# Reading an Interface Edit by Edit: A Minibinder on a Post-SET Domain-Containing Protein

The target is a bacterial Post-SET domain-containing protein, and the sequence shown may be one domain of it.

Target sequence: MDSEVRFIYLEVFLVLYPSLFGSDPLFPSALDFEVRAKDETAGSGVFTFRSWQQGEVLARMSGHVIDEVRQHTLQISPDQHNFDPYFSGYFLHSCEPNISLDMNTMLVTALSDIPSHSWLYMDYAETEDYLFKSFPCGCATPSCRGWVYGRLQQPEAELSAEQAGYAGMLGDRS

Starting binder, 65 residues: DEEERRRQERIREYEAEIEELEGDPENFHELQRLLGALAREGYDKEKLREFQERLNAAMAEAEAQ

Computed backbone of the complex, before any changes:
Amino acid sequence: MDSEVRFIYLEVFLVLYPSLFGSDPLFPSALDFEVRAKDETAGSGVFTFRSWQQGEVLARMSGHVIDEVRQHTLQISPDQHNFDPYFSGYFLHSCEPNISLDMNTMLVTALSDIPSHSWLYMDYAETEDYLFKSFPCGCATPSCRGWVYGRLQQPEAELSAEQAGYAGMLGDRS
Amino acid sequence: DEEERRRQERIREYEAEIEELEGDPENFHELQRLLGALAREGYDKEKLREFQERLNAAMAEAEAQ
């Protein structure tokens, strides 16, 4: 009992968000998550150190709500976007994601069992009407749609490799 | 015993890297990684809090710009 309380105390101090965003026991902890460089093509993503069961809540997201699409934003509504350069703005894209985001509750949920030491992937088309940049998809899953673009954007067919050199991640700033 | 010596060596390396990287907002991801790594090594809670508080202050200052 005492050790569990001390452990919880440490996790509160290791929150990925600065204290100005307040306190929330569901905010992501540096014990569980890391924004990590993946490779030169993909850029950075969110890595998890622990395992998660399907349906488990991983974290609650925070950030600054702004009125435009930028790098590191996730859409809340057509006119409101959550700017989060600390955590959720770095989620990678896959056409077969392992996390789901509810932008009304700000909760991140496991879509399937996630092994420890895994990268987290969302489907950008499930939240975004317009991406900051569209790109060819590199997820290499059987369900891959070939391109990643927002729900209201036109597909960019047959872009050259140089034109489409981004890994297309929310965290990629190349 | 050998494992404890290796743990202490890793801790000293993390501490040195944190002190080298502190104060620059561009390093906040690396600093967060290092704090997490220290916590996973069972680092002294009071020292960890001190590093965390400085990182939070630097991040809050960068946000205010």

Every structure and every outcome described here is computed; nothing has been measured in a laboratory.

## Step 1: R33->Y + A39->I

Problem: The reference is the starting design. Two edits on the binder's second helix are made together: R33->Y swaps a long, positively charged side chain for an aromatic one, and A39->I enlarges a small nonpolar one. Does the pair help?

Solution: The pair ranks far worse, so the reference stays as it is. In the reference, the binder's R33 lies against the target's E34, while A39 only brushes the target's L14 and L31. With both edits, the model finds no reliable placement for the binder. One plausible reason is that tyrosine lacks the positive charge that suits E34, but the two edits are not separated, so neither can be blamed alone.

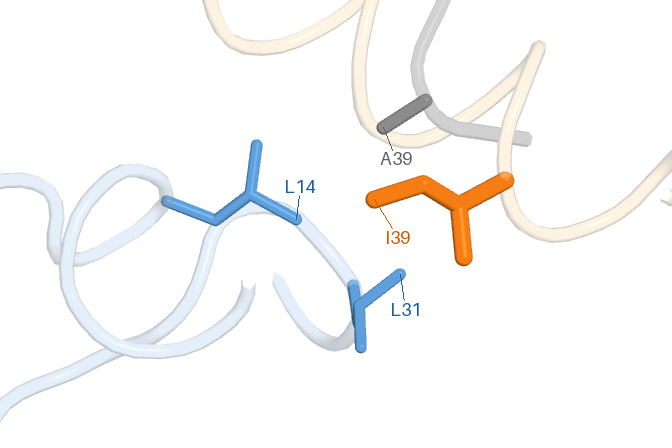
Close-up of A39->I on the binder, old side chain gray and new one orange, with the target's L14 and L31 in blue. In every panel, a dashed line is a polar contact in that particular model; only those that persist from model to model count as bonds in the text.

## Step 2: Q52->R

Problem: Q52 sits on the binder's third helix. Q52->R replaces a neutral polar side chain with a longer, positively charged one. Is the extra reach worth having?

Solution: This edit ranks worse than the reference and is not kept. Q52 rests on the target's F13. R52 keeps that contact and adds hydrogen bonds to the backbone of the target's V15 and Y17. Elsewhere, the binder's A39 gains contact with L14, while its E63 loses contact with L20. On paper this looks like a gain, and the contacts do not explain the lower rank.

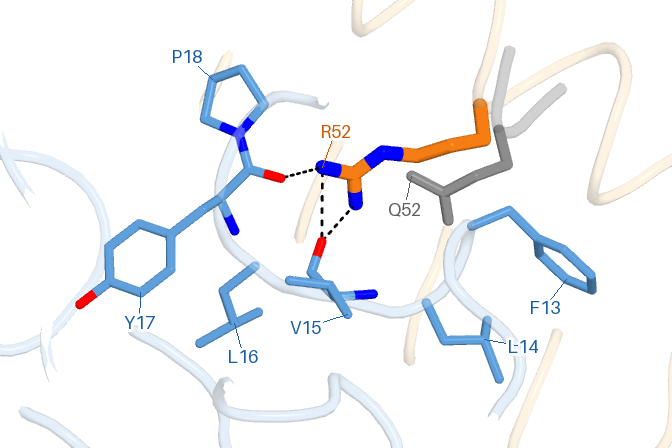
Close-up of Q52->R on the binder, with the target's F13, L14, V15, L16, Y17 and P18.

## Step 3: N56->E

Problem: N56 is one helical turn further along the third helix. N56->E gives a side chain that is longer by one carbon and negatively charged. Does the target have a use for it?

Solution: The edit is predicted to be advantageous, and N56->E is carried into the reference. N56 merely grazes the target's S19, whereas E56 makes a hydrogen bond to the S19 backbone. The binder's H29 also gains contact with Y86, and its L35 with L14. The likely reason is reach: the longer side chain can make a polar contact that the shorter one does not.

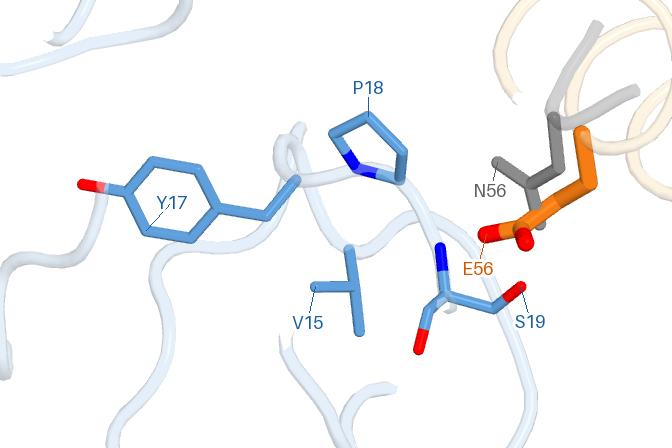
Close-up of N56->E on the binder, with the target's V15, Y17, P18 and S19.

## Step 4: Q52->R

Problem: The edit from step 2 returns, now with E56 in the reference. Does the changed neighbor alter the answer for arginine at position 52?

Solution: Again it ranks worse, and the reference keeps Q52. The glutamine touches the target's F13 and L14. The arginine stays on F13 and forms hydrogen bonds to the backbone of F13, V15 and Y17. Around it, A39 gains L14, but L35 loses L14, M59 loses P18 and E63 loses L20. Those scattered nonpolar losses may offset the new hydrogen bonds, though this is only an inference.

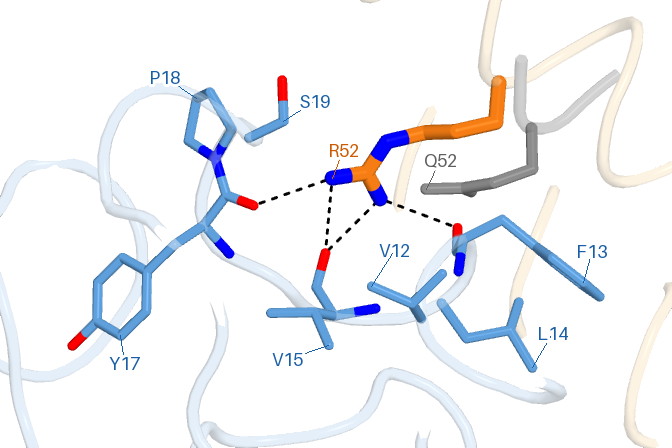
Close-up of Q52->R on the binder carrying E56, with the target's V12, F13, L14, V15, Y17, P18 and S19.

## Step 5: K45->F

Problem: K45 lies near the start of the third helix. K45->F trades a flexible, positively charged side chain for a flat aromatic ring. Would a ring do better here?

Solution: The edit is expected to reduce affinity by a large margin, and it is dropped. K45 has only light contact with the target's Y9 and F13, and F45 settles more firmly on both. Yet the binder's Q32 loses its hydrogen bond to the L16 backbone, and E63 loses its hydrogen bond to H64. Losing lysine's positive charge may also matter, but the local contacts alone would not have predicted so large a drop.

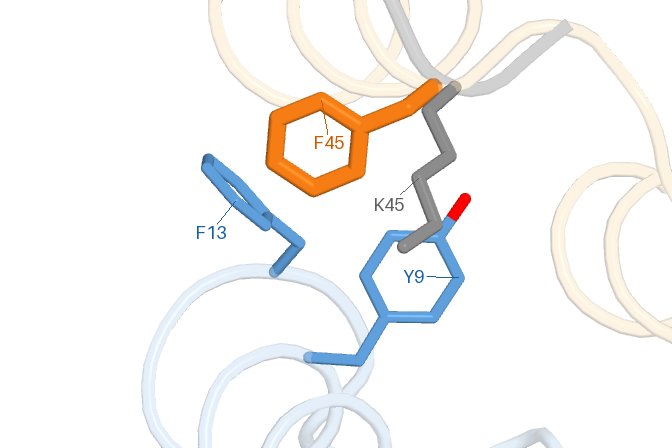
Close-up of K45->F on the binder, with the target's Y9 and F13.

## Step 6: R40->W + K45->L

Problem: R40->W, on the second helix, replaces a charged side chain with a large aromatic one. K45->L, on the third, replaces a charged side chain with a nonpolar one. Can the binder give up both charges?

Solution: The pair is predicted to be badly damaging, and the reference is unchanged. R40 does several jobs at once: it forms a hydrogen bond to the backbone of the target's A30, a salt bridge with E34, and contact with F49. K45 contributes only faint contact with Y9 and F13. The edited binder has no dependable placement. Tryptophan cannot form a salt bridge with E34, which probably contributes, but the paired edits leave the blame shared.

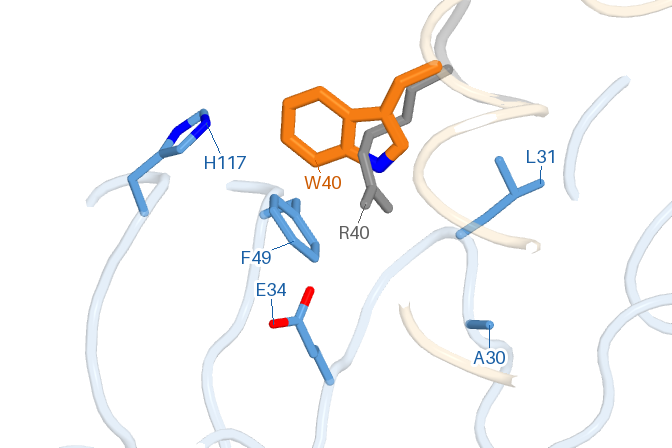
Close-up of R40->W on the binder, the variant laid onto the earlier design's pose, with the target's A30, L31, E34, F49 and H117.

## Step 7: H29->Q + Q32->F

Problem: Both residues are on the second helix. H29->Q removes an aromatic ring but stays polar, while Q32->F removes a polar group and adds a ring. How does this exchange fare?

Solution: It ranks far worse and is not carried forward. H29 touches the target's V35, Y86 and Y90, with hydrogen bonds to Y90 and to the P85 backbone. Q32 lies on L16 and forms a hydrogen bond to its backbone. After the edits, the model cannot place the binder with confidence. Phenylalanine's side chain cannot make the hydrogen bond that Q32 makes, a likely part of the cost, though the two edits are not told apart.

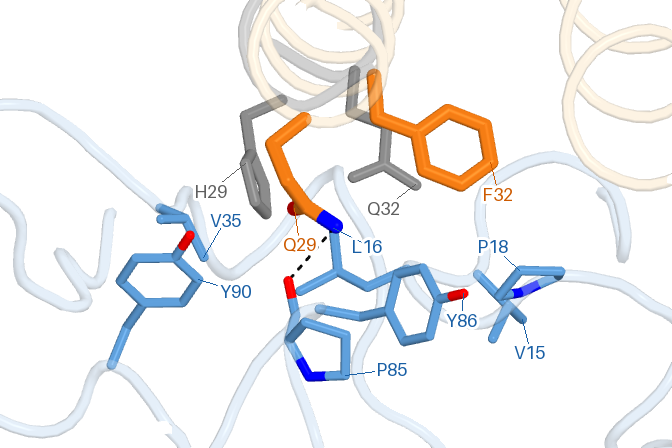
Close-up of H29->Q and Q32->F on the binder, with the target's V15, L16, P18, V35, P85, Y86 and Y90.

## Step 8: R33->W + L35->H

Problem: On the second helix, R33->W swaps a charged side chain for a large aromatic one, and L35->H swaps a nonpolar one for a polar ring. Does the target accept them?

Solution: This pair, too, is expected to reduce affinity greatly, so the reference holds. R33 rests against the target's E34, and L35 against L14. With the edits in place, no trustworthy arrangement emerges. As in step 1, position 33 loses the positive charge that suits E34, and histidine is a more polar partner for L14 than leucine. Either edit could be responsible.

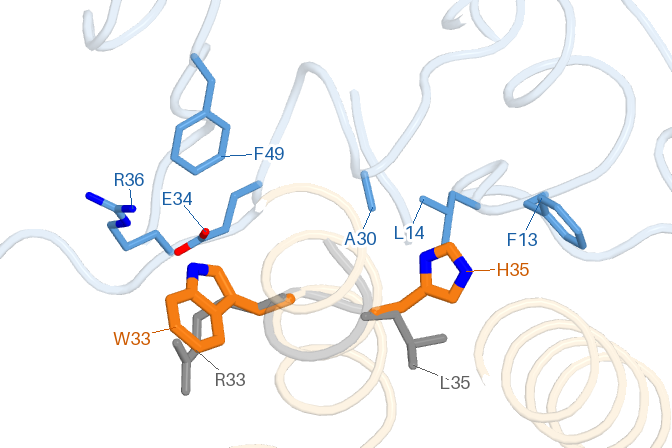
Close-up of R33->W and L35->H on the binder, the variant laid onto the earlier design's pose, with the target's F13, L14, A30, E34, R36 and F49.

## Step 9: R40->H

Problem: R40 is now edited alone. R40->H keeps a polar side chain that can carry some positive charge, but it is shorter than arginine. Is that enough?

Solution: No; the edit ranks far worse, and R40 stays in the reference. The arginine's hydrogen bond to the A30 backbone, salt bridge with E34 and contact with F49 have no confident replacement, because the binder's position is no longer well defined. Histidine is shorter and mostly uncharged near neutral pH, so it probably cannot cover all three roles.

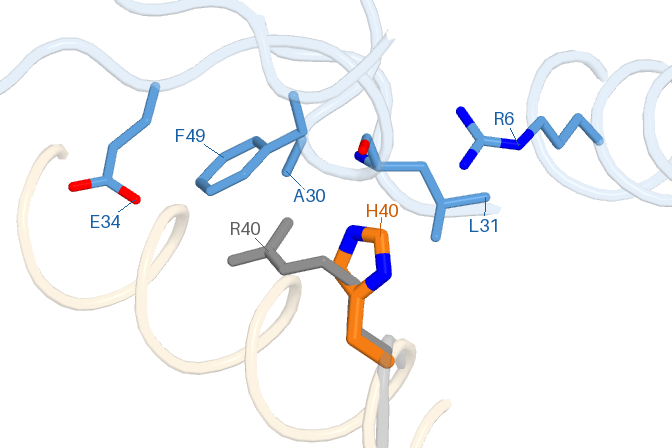
Close-up of R40->H on the binder, the variant laid onto the earlier design's pose, with the target's R6, A30, L31, E34 and F49.

## Step 10: Q32->E

Problem: Q32->E, on the second helix, keeps almost the same size and shape but turns a neutral side chain into a negatively charged one. Does charge alone matter here?

Solution: It appears to matter a great deal: the edit is predicted to be strongly damaging, and Q32 remains. The glutamine lies on the target's L16 and forms a hydrogen bond to its backbone. With glutamate, the model no longer commits to a binding position. Since size hardly changes, the negative charge is the likely problem beside a nonpolar residue.

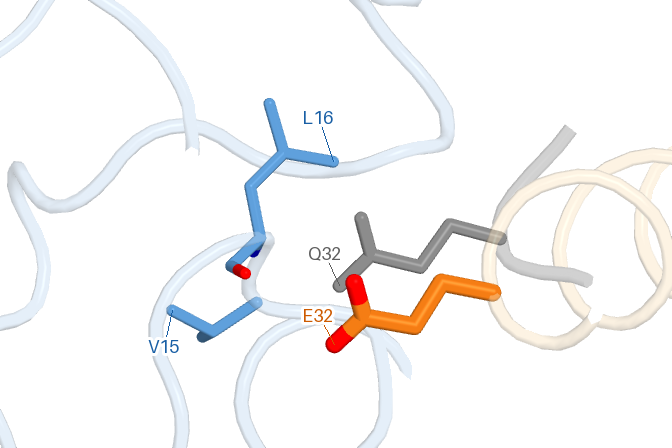
Close-up of Q32->E on the binder, with the target's V15 and L16.

## Step 11: H29->V

Problem: H29->V, on the second helix, replaces a polar aromatic side chain with a small, branched, nonpolar one. What does giving up the polar group do?

Solution: The design ranks better, and H29->V joins N56->E in the reference. H29 had contacts with the target's V35, Y86 and Y90 and hydrogen bonds to Y90 and the P85 backbone. V29 keeps only V35 and Y86. Meanwhile the binder's F28 gains L16, Y17 and P18, although Q32 loses its hydrogen bond to the L16 backbone and L35 and Q52 lose L14. A compact nonpolar side chain probably suits V35 and lets F28 sit better.

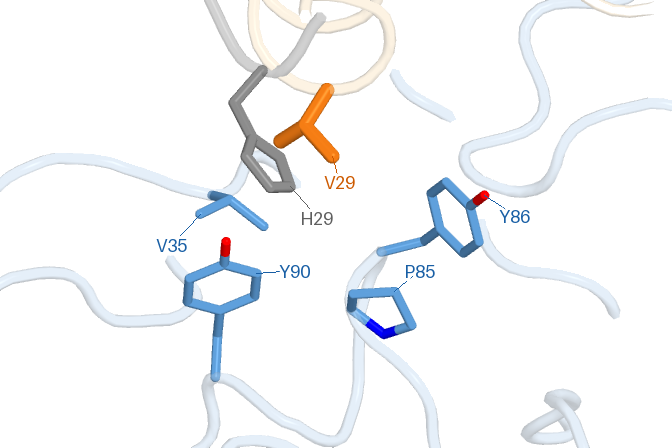
Close-up of H29->V on the binder, with the target's V35, P85, Y86 and Y90.

## Step 12: Q52->F

Problem: Position 52 on the third helix faces the target's F13. Q52->F offers that ring another ring. Is an aromatic pair an improvement?

Solution: The edit ranks far worse and is discarded. Both the old glutamine and the new phenylalanine rest on F13, so the expected partner is still there. The only other recorded change is that the binder's Q32 loses contact with V15. These contacts do not account for so large a fall.

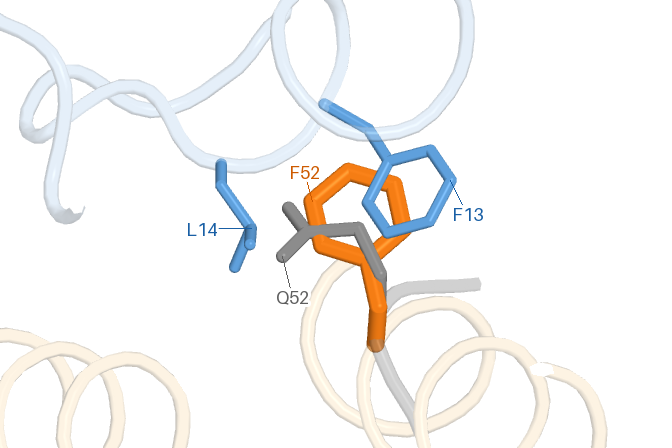
Close-up of Q52->F on the binder, with the target's F13 and L14.

## Step 13: F28->K + E63->K

Problem: F28->K, at the start of the second helix, replaces a nonpolar ring with a positive charge. E63->K, near the end of the third, reverses a charge. Can the interface take both?

Solution: The combination is expected to reduce affinity severely, and neither edit is kept. F28 is in contact with the target's L16, Y17, P18 and Y86, while E63 scarcely meets L20. The edited binder has no reliable placement. A charged lysine is a poor match for the largely nonpolar surroundings of F28, which is a reasonable suspicion rather than a proof, since E63 changed too.

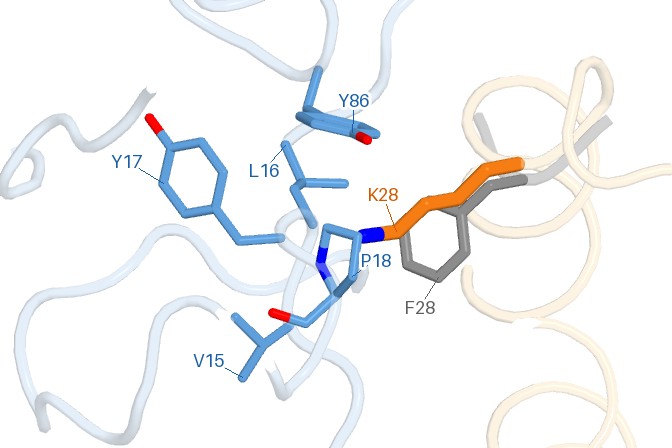
Close-up of F28->K on the binder, the variant laid onto the earlier design's pose, with the target's V15, L16, Y17, P18 and Y86.

## Step 14: N27->G + Q52->R

Problem: Q52->R comes back, this time with V29 in the reference and with N27->G, an edit in the loop before the second helix that removes a side chain. What does the combination do?

Solution: It is predicted to be advantageous, and both edits enter the reference. Position 27 has no steady contact with the target before or after. R52 stays on the target's F13 and adds hydrogen bonds to S19 and to the backbone of F13, V15 and Y17. Q32 gains a hydrogen bond to the F13 backbone but loses contact with V15, while A39 gains L14 and K45 gains F13. Arginine alone ranked worse twice, so the difference may come from G27, from V29 or from both; no variant settles it.

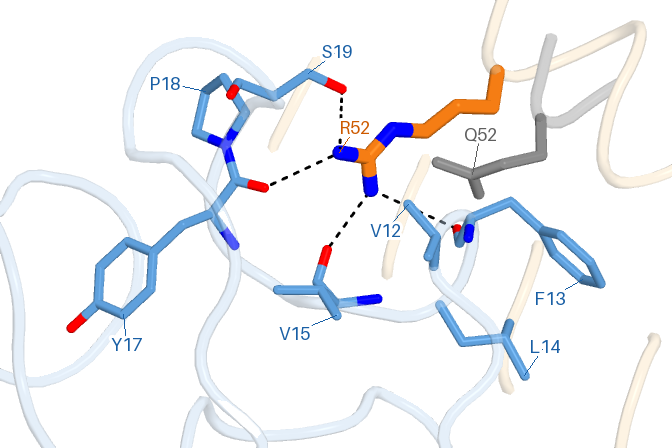
Close-up of Q52->R on the binder, with the target's V12, F13, L14, V15, Y17, P18 and S19.

## Step 15: R52->E

Problem: R52->E reverses the charge at the position just edited on the third helix. Does the target care which sign it meets?

Solution: It seems to: the edit ranks far worse, and R52 stays. The arginine's hydrogen bonds to S19 and to the backbone of F13, V15 and Y17 disappear. E52 touches F13 and L14 and makes a single hydrogen bond to the L14 backbone. L35 gains L14, but A39 loses it, and Q32 loses both L16 and its hydrogen bond to the F13 backbone. The shorter, oppositely charged side chain probably cannot stand in for arginine.

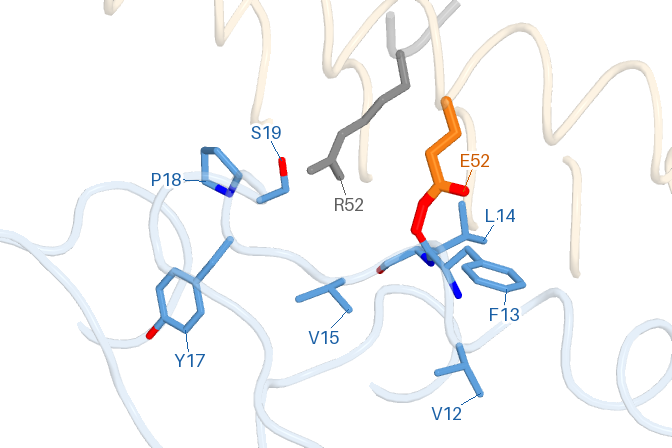
Close-up of R52->E on the binder, with the target's V12, F13, L14, V15, Y17, P18 and S19.

## Step 16: F28->W + Q32->W

Problem: Both edits place tryptophan, the largest side chain, on the second helix, one turn apart. Does more aromatic surface help?

Solution: The double edit is predicted to be highly damaging and is not adopted. F28 had covered the target's L16, Y17, P18 and Y86; W28 just grazes Y86. W32 takes over those four residues and has hydrogen bonds to the backbone of V15 and L16. The whole binder shifts: V29 trades V35 for P85, R33 leaves E34 for V35 and the P85 backbone, and R52 loses its hydrogen bond to the F13 backbone. Two such large rings probably do not fit without displacing the helix.

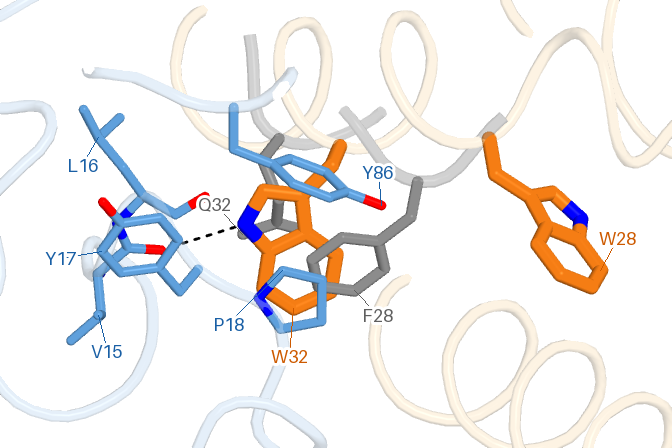
Close-up of F28->W and Q32->W, the old binder laid onto the new pose, with the target's V15, L16, Y17, P18 and Y86.

## Step 17: V29->W

Problem: V29->W enlarges the nonpolar side chain that step 11 introduced on the second helix. Is bigger better at this spot?

Solution: The edit ranks far worse, leaving the reference as it was. V29 sits on the target's V35 and Y86, but W29 keeps only a marginal touch on V35. Tryptophan is nonpolar enough for the site, so its bulk is the likelier obstacle.

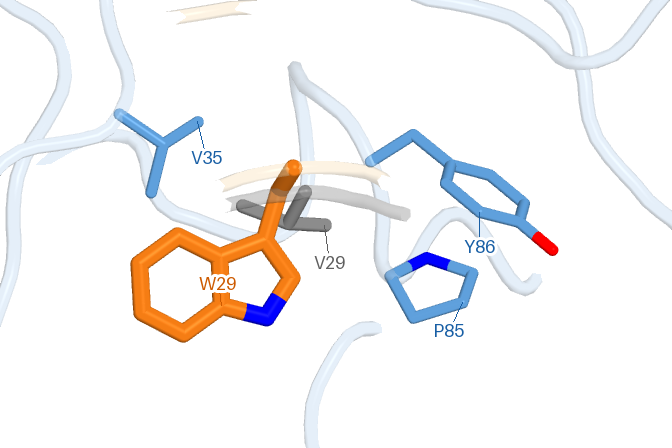
Close-up of V29->W on the binder, with the target's V35, P85 and Y86.

## The Final Design

The overall best is the reference left by step 14. It carries N27->G, H29->V, Q52->R and N56->E, and ranks far better than the starting design.

Final binder: DEEERRRQERIREYEAEIEELEGDPEGFVELQRLLGALAREGYDKEKLREFRERLEAAMAEAEAQ

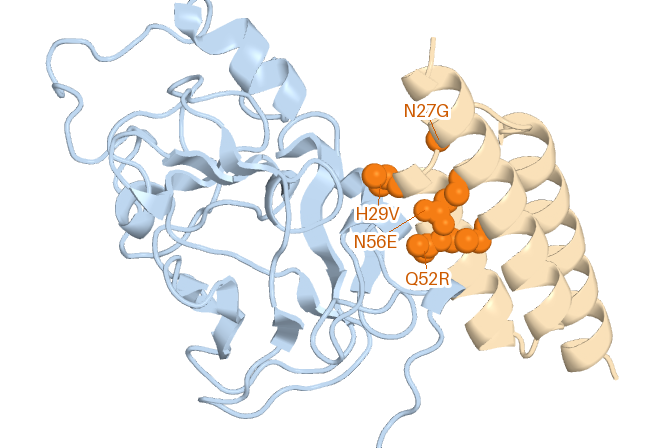
The whole final complex, with the target pale blue, the binder pale orange, and the side chains that differ from the start shown as orange spheres.

## What This Target Wants from a Binder

The predictions favor a second helix that mixes nonpolar and polar contacts. Position 28 appears to want phenylalanine, which covers the target's L16, Y17, P18 and Y86; lysine and tryptophan both fared badly there, though each came with another edit. Position 29 favors a compact nonpolar side chain against V35 and Y86, and tryptophan is too much. Position 32 favors neutral, polar glutamine, with glutamate clearly disfavored.

Arginine is the safest choice at position 40, where it meets A30, E34 and F49, and even histidine is a poor substitute. Arginine at 33 also looks worth keeping beside E34, but its replacements were tested only in pairs.

On the third helix, keep lysine at 45, which forms a salt bridge with the target's E11 in the final design; phenylalanine is disfavored. Glutamate at 56 suits S19. At 52, arginine is favored only in the final context, while phenylalanine and glutamate are best avoided. The wider lesson is that added contacts do not guarantee a better rank, and an edit that fails in one background may deserve another look in the next.